Designing a minibinder for the UPF0102 protein E6P97_01720

The target is E6P97_01720, a UPF0102 family protein from the bacterial candidate phyla.

Target sequence, possibly one domain of the protein: MSAIKTNHQAGHDAERQAAHWLKAQKFKIIELNWKTRRCEIDIIASRQRVLYFIEVKSRQRAAWGSGLDYITPKKRSQMRYAAETWLSEHDWAQDVRLAAVAVDGDEFTFVELVD

Starting binder, 94 residues: ERYVIRITVPRAPEEAVERAKRAIEEWARERFGPEGAKVRVRVRYRYDDDDGGDGDDEPRYVTITVEVDNINSEQVQELVAKMPELTRIFLNAQ

Structure prediction before any mutation:
Amino acid sequence: MSAIKTNHQAGHDAERQAAHWLKAQKFKIIELNWKTRRCEIDIIASRQRVLYFIEVKSRQRAAWGSGLDYITPKKRSQMRYAAETWLSEHDWAQDVRLAAVAVDGDEFTFVELVD
Amino acid sequence: ERYVIRITVPRAPEEAVERAKRAIEEWARERFGPEGAKVRVRVRYRYDDDDGGDGDDEPRYVTITVEVDNINSEQVQELVAKMPELTRIFLNAQ
């Protein structure tokens, strides 16, 4: 009877879709749902010698209906902290970027911050 | 700050893609240009291989890339929300 997905289920579906799409876009997936006690990253992937720390967002409003916060200052700080944590445990000597993937049914939008 | 936003869609008529490109350019320049933002929109047609597109080959994908300088995170959120809307309007018009 319920037509509304939980936040947890909707997040899992969108992350699976995003990872599949990223592979089709020639990304190599390095981590899925990487977590520590203080931070998490939905997807870590590389392409063309750039490492991406990626937040996944679903645009399906029927699930949870609130606004999307792509790369807000607060989210960027959280992602930067997580990225620095991951990098402290791994050797990566090439470019690093923060990004988001928005999933809306079969449509995908990839947003990256380029400094 | 500089942001790059890419929407990749499967094969679409070239004319529809050009209309979407112009719509995104015009909207973004009207919305952010007075505040100093610089907007560039590019279209890339992707083929499966380097076959040159002879005969009846069509592009497999179209990627619309928007690069915007001198915007903040709130402005990029607005652009990311609007860009798929504009793309759908013009690419779904057949």

The site centers on the target strand running from E107 to L113, with neighboring loops and helices. The binder's first strand pairs with it through backbone hydrogen bonds, while the binder's second helix lies near target Y70 and P73. All structures and outcomes here are computed predictions, not measurements. Edits always refer to the binder, and each design is compared with the reference, the best design so far.

Q: What happens with V4->I + R6->H?

A: Predicted affinity rises sharply, and this becomes the reference. Both first-strand positions keep their backbone pairing. I4 adds contact with target E112 to that with V114. H6 trades arginine's salt bridge to target E112 for a hydrogen bond, rests against F110 and removes a positive charge near R47. Closer packing and less repulsion may both help.

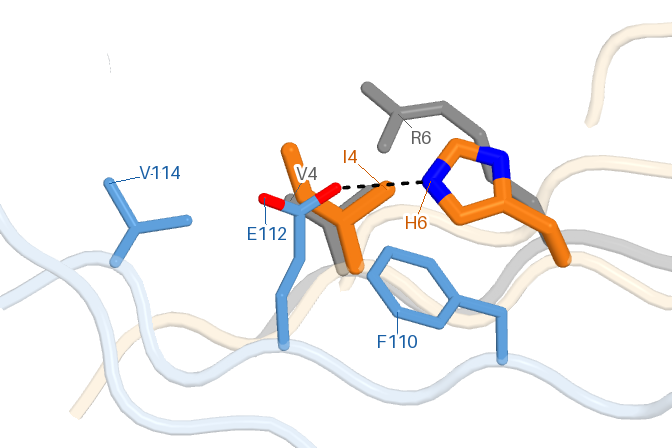
R6->H and V4->I beside target F110, E112 and V114, with old side chains gray, new ones orange and target residues blue. Only one of the repeated predictions is pictured each time, with dashes for its possible hydrogen bonds; the text follows the consensus of the predictions, so the two can differ.

Q: How does Y3->D + I4->V fare?

A: It ranks far lower, and no reliable complex is predicted. In the reference, Y3 hydrogen-bonds to target R76 and lies against L113. Aspartate could complement arginine's charge, but is probably too short and polar to replace the ring. V4 also gives up some nonpolar bulk.

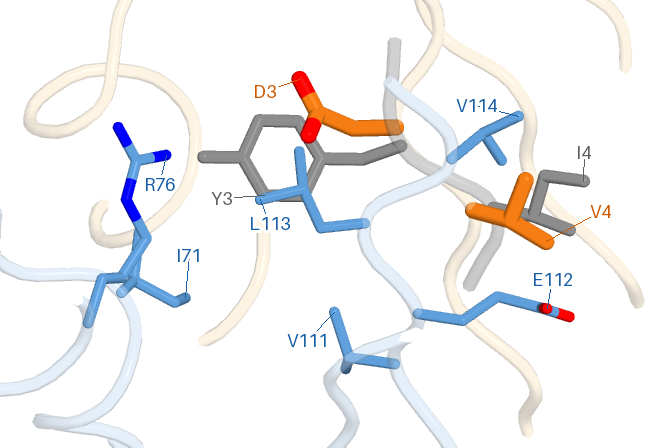
Y3->D and I4->V overlaid on the reference pose, near target R76, E112, L113 and V114.

Q: What about Y3->F + L91->V?

A: The calculation disfavors it. F3 touches target I71 and L113 but lacks the hydroxyl that bonds to R76. Second-helix position 91 makes no lasting target contact either way. The missing hydroxyl is the likelier cause, even though binder S73 gains a hydrogen bond to the backbone of target I71.

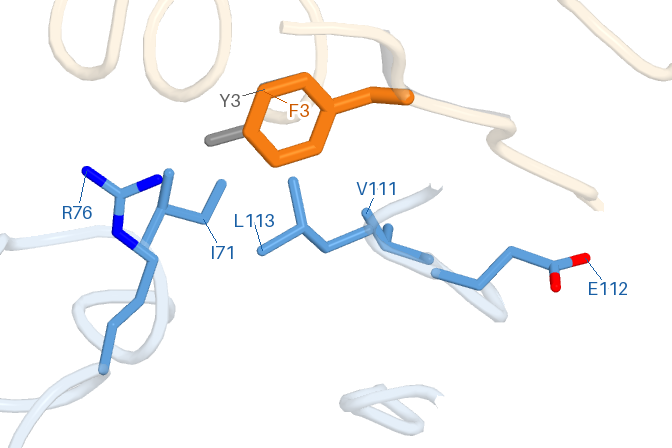
Y3->F beside target I71, R76 and L113.

Q: What follows from Y3->M + H6->Y + R46->H + V80->E?

A: This design is far inferior by the score, with no trustworthy placement on the target. The edits disturb Y3's bond to target R76, H6's to E112 and second-strand R46's to Q25. They also put a charge where V80, in the second helix, meets target L68 and V111. Any of these could be costly.

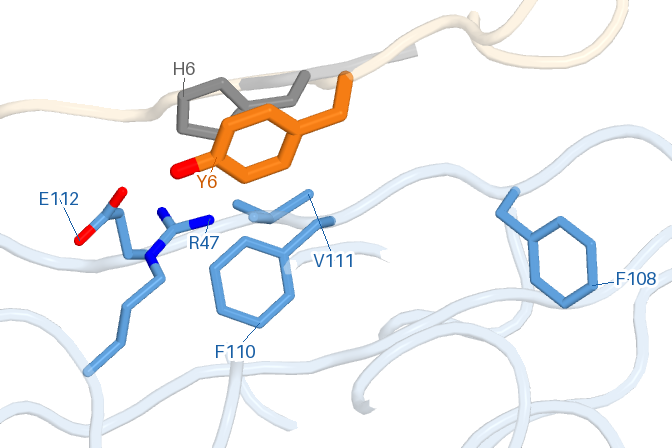
H6->Y overlaid on the reference pose, near target R47, F110 and E112.

Q: Where does E1->P + I4->V land?

A: It ranks lower. Binder E1 forms a salt bridge with target R76, whereas P1 only grazes L113 and D115. V4 keeps isoleucine's contacts with target E112 and V114. Proline may suit the start of the strand poorly, though the two edits cannot be separated.

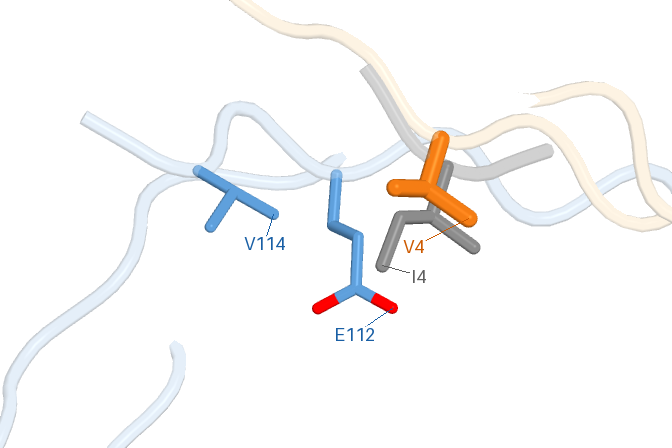
I4->V beside target E112 and V114.

Q: How does the calculation treat R2->V + Y3->M + H6->Y + P10->N?

A: It strongly disfavors the design and finds no dependable binding mode. All four edits fall in the pairing strand, where R2 meets target V114 and P10 meets D106. Y3->M and H6->Y also appear in an earlier losing design, so suspicion falls on them without singling out either.

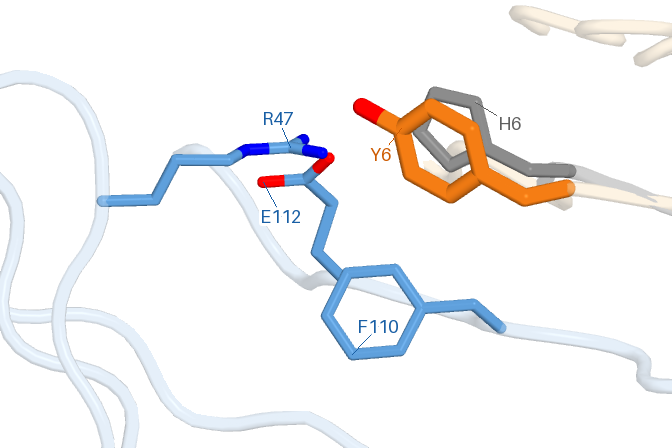
H6->Y overlaid on the reference pose, near target R47, F110 and E112.

Q: What comes of R2->Y + P84->L?

A: The design is expected to be a much stronger binder and becomes the reference. Y2 keeps the backbone pairing and packing with target V114, and its backbone gains a hydrogen bond to D115. In the second helix, P84 sits against target R59, while L84 only brushes E107 and T109. Removing proline may steady that helix, and tyrosine suits a strand, so either could contribute.

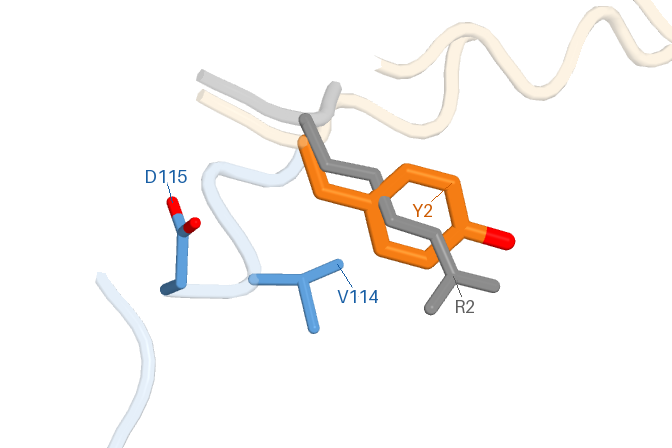
R2->Y beside target V114 and D115.

Q: What is the result of I4->Q + H6->V + Q77->Y + R88->N?

A: Predicted affinity falls steeply, and the binder's position becomes uncertain. Q4 puts a polar group where isoleucine covers target V114, and V6 cannot make histidine's side-chain bond to E112. In the second helix, Y77 adds bulk where glutamine meets target L68, and N88 gives up salt bridges to D104 and E107. No single cause stands out.

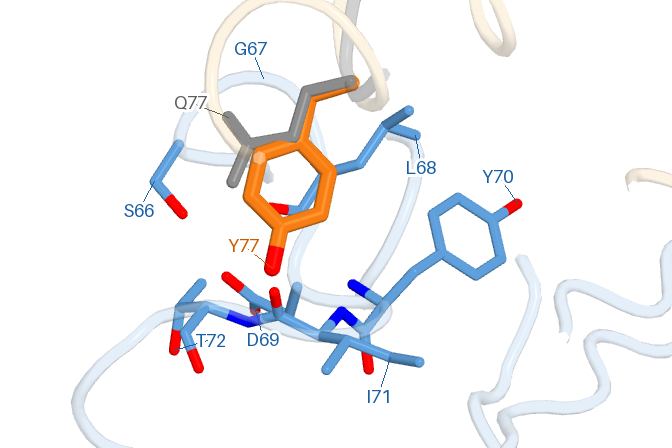
Q77->Y overlaid on the reference pose, near target L68, D69 and Y70.

Q: How does T8->S + P34->G + Y61->D + L84->Q compare?

A: It ranks higher and becomes the reference. S8 keeps threonine's contact with target W21 and backbone pairing with F108, and adds a hydrogen bond to W21. Q84 hydrogen-bonds to target Y70 and T109, where leucine made little contact. Loop position 34 stays clear of the target, and third-strand D61 only skims Q25. Elsewhere, binder I7 meets target E107, S73 meets P73, and Q77 bonds to the backbone of Y70. The new polar contacts plausibly explain the gain.

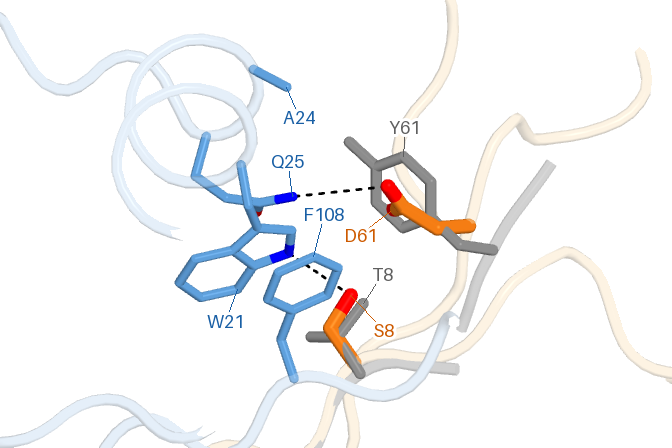
T8->S and Y61->D beside target W21, A24, Q25 and F108.

Q: What happens with H6->A + R44->I + D61->E + Q84->N?

A: The design is inferior by the score. A6 retains only backbone pairing with target F110, second-strand I44 loses arginine's bond to Q25, and the shorter N84 no longer bonds to Y70 or T109. Binder I7, V9 and P10 also lose contact with target E107 and D106. These losses apparently outweigh E61's new hydrogen bonds to target W21 and Q25.

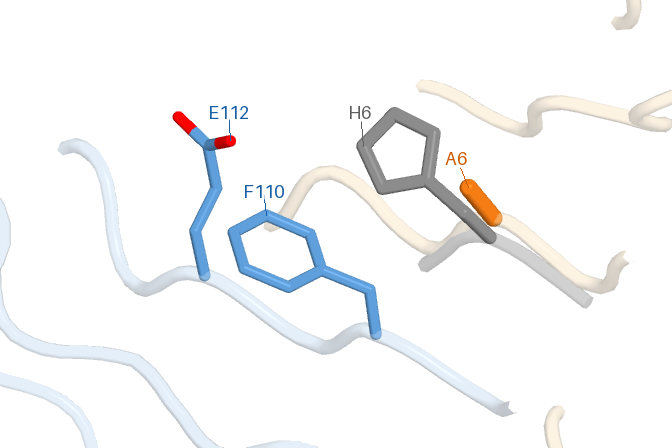
H6->A beside target F110 and E112.

Q: What about E1->Y + R88->L?

A: The ranking is about the same. Y1 lies against target R76 and L113 instead of forming a salt bridge. L88 loses the bridges to target D104 and E107, but also removes a like charge near R59. Gains and losses may cancel, or these bridges may contribute little.

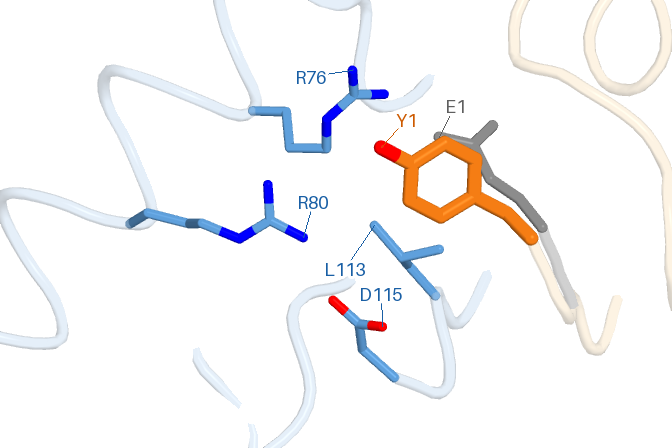
E1->Y beside target R76 and L113.

Q: Where does E1->R + D49->A land?

A: Predicted affinity is essentially unchanged. R1 brings positive charge near target R76 and R80 while touching L113, and loop residue A49 loses aspartate's faint contact with K26. Tolerance of a charge reversal suggests that the E1 salt bridge is dispensable.

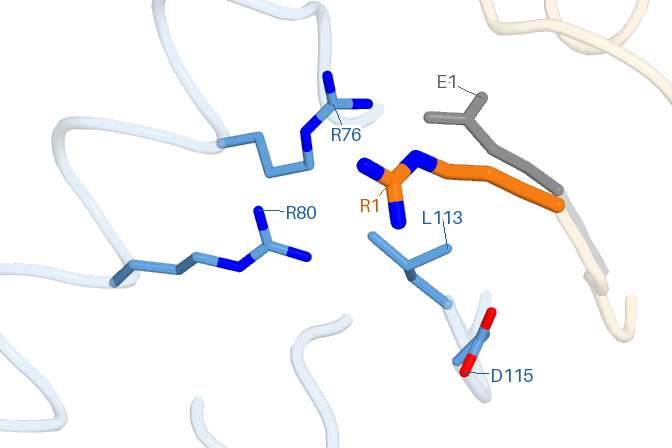
E1->R beside target R76, R80 and L113.

Q: What follows from S8->L + D49->A + V80->P + R88->H?

A: A much weaker binder is expected, with no convincing docked arrangement. L8 cannot make serine's side-chain bond to target W21 and may crowd it. Proline could distort the helix where V80 rests on target Y70. These are the likelier causes, since D49->A and a different replacement of R88 are tolerated in earlier designs.

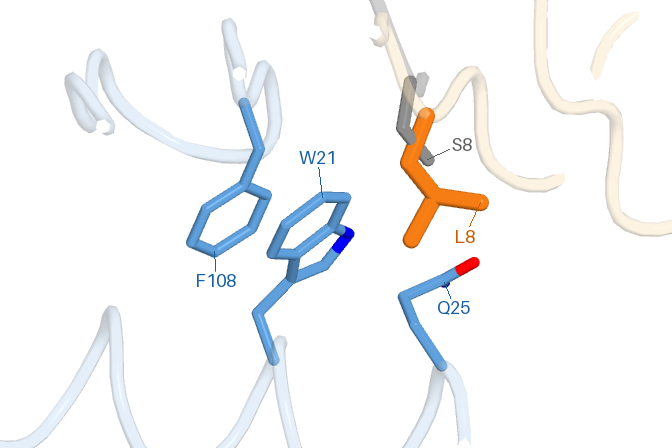
S8->L overlaid on the reference pose, near target W21, Q25 and F108.

Q: How does E1->K + I4->V + I5->L + V80->L fare?

A: It ranks far lower and yields no reliable complex. Besides the charge reversal near target R76, the edits reshape nonpolar contacts: I4 with target V114, I5 with V111 and V80 with Y70. Arginine is tolerated at position 1, so altered packing seems the more probable problem.

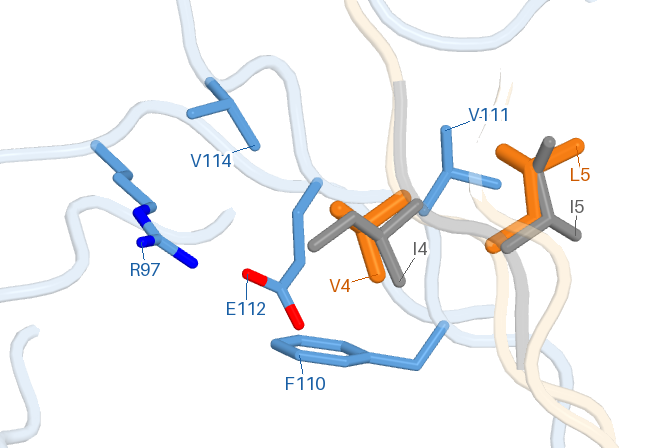
I4->V and I5->L overlaid on the reference pose, near target V111, E112 and V114.

Q: What comes of Y3->H + I5->V?

A: The calculation disfavors it heavily. H3 still touches target L113 but loses the bond to R76, while the smaller V5 still touches V111. Binder S73 and Q77 lose their contact with target P73 and backbone bond to Y70, respectively. Shrinking both strand residues may unsettle the neighboring helix.

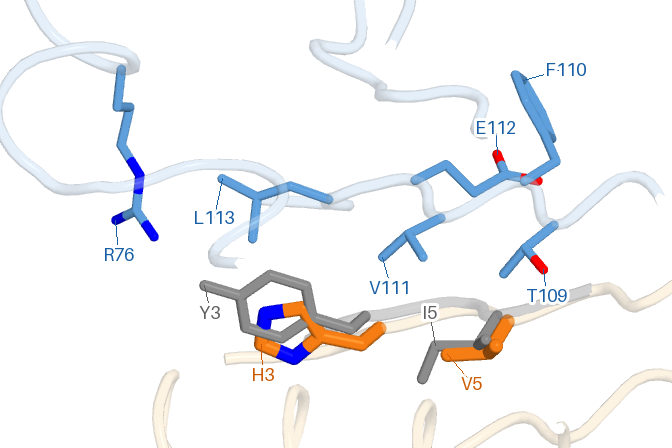
Y3->H and I5->V beside target R76, V111 and L113.

Q: How does E1->N + Q77->T compare?

A: It scores about level with the reference. N1 exchanges the salt bridge to target R76 for contact with L113 and a bond to the backbone of D115. T77 loses glutamine's bond to target Y70 and only brushes that loop, while binder S73 leaves target P73. These helix contacts seem expendable here, unless N1 compensates.

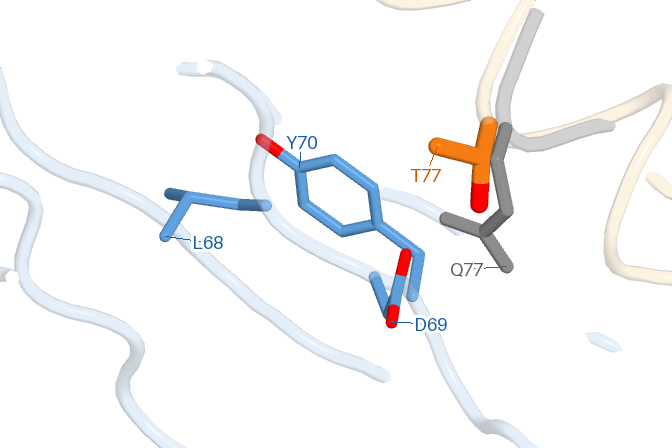
Q77->T beside target L68, D69 and Y70.

Q: What is the result of H6->S + R46->E?

A: The ranking hardly moves. S6 keeps backbone pairing with target F110 but loses histidine's packing and its bond to E112. E46 grazes target Q25, whereas arginine rests on A24. Neither original side chain appears essential.

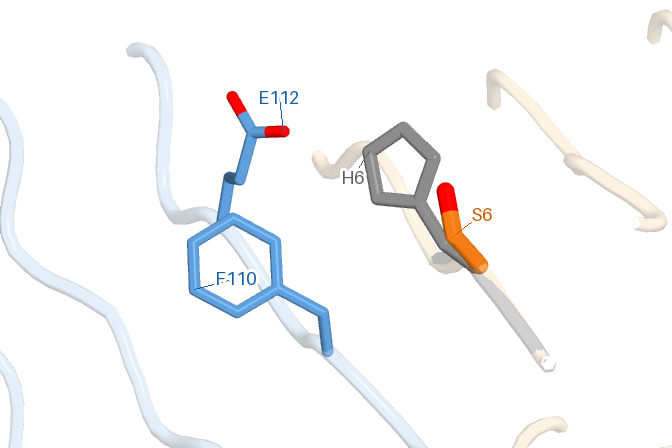
H6->S beside target F110 and E112.

Q: What happens with H6->S + D49->E?

A: Predicted affinity again holds about steady. S6 keeps only the backbone pairing with target F110, and position 49 remains in faint contact with K26. This suggests that the early gain from V4->I + R6->H owes little to histidine's own contacts, and perhaps more to removing arginine.

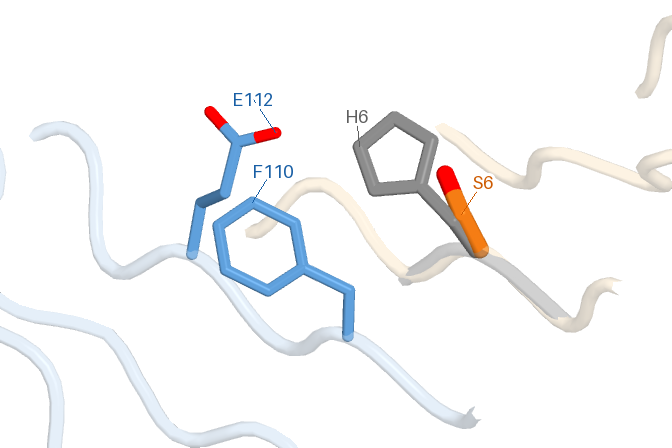
H6->S beside target F110 and E112.

Q: Where does E1->D + I4->V land?

A: The calculation shows no clear preference. D1 keeps the salt bridge to target R76 and touches L113, though it nears the like-charged D115. V4 keeps its pairing and contact with target E112 but loses contact with V114. Valine is tolerable here, which points toward proline as the problem in E1->P + I4->V.

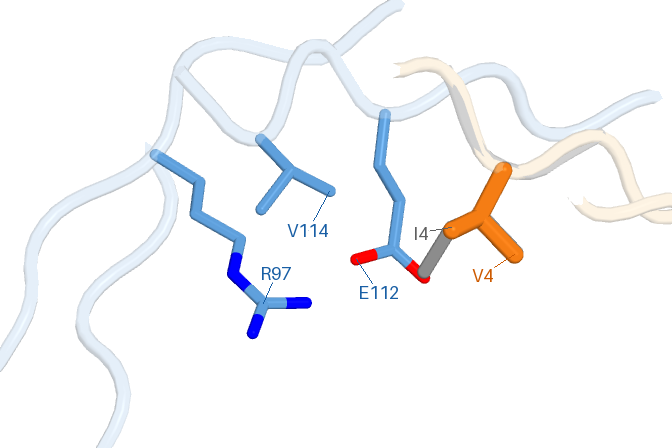
I4->V beside target E112 and V114.

The best design overall is the one produced by T8->S + P34->G + Y61->D + L84->Q, which also carries V4->I, R6->H and R2->Y. It ranks far higher than the start, and its interface is predicted with confidence.

Final sequence: EYYIIHISVPRAPEEAVERAKRAIEEWARERFGGEGAKVRVRVRYRYDDDDGGDGDDEPRDVTITVEVDNINSEQVQELVAKMQELTRIFLNAQ

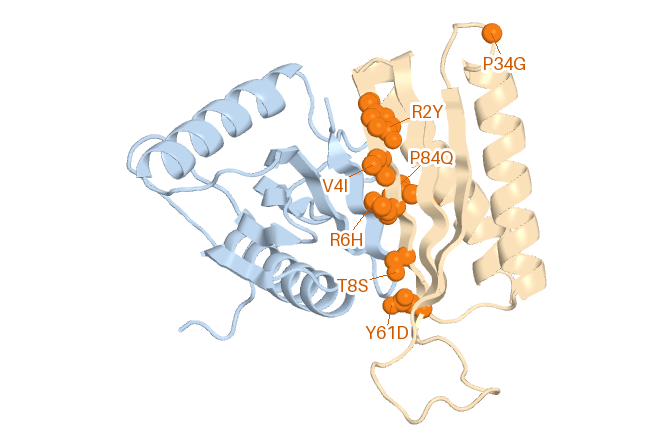
The final complex, with the target pale blue, the binder pale orange and side chains that differ from the start as orange spheres.

The predictions favor a binder strand whose positions 2, 4, 6 and 8 pair with target V114, E112, F110 and F108. Tyrosine at 3, reaching target R76 and L113, is the most consistent preference: every design replacing it ranks lower, although each carries other edits. The calculation also favors tyrosine at 2, isoleucine or valine at 4, isoleucine at 5 against target V111, histidine or serine at 6, and serine at 8 beside target W21. On the second helix, it favors valine at 80 and glutamine at 84, both facing target Y70.

Position 1 accepts varied side chains, and positions 46, 49, 77 and 88 allow some change. The predictions argue against proline at 1, 80 or 84, arginine or tyrosine at 6, leucine at 8, and polar replacements at 4 or 80, though these cautions all rest on combined edits.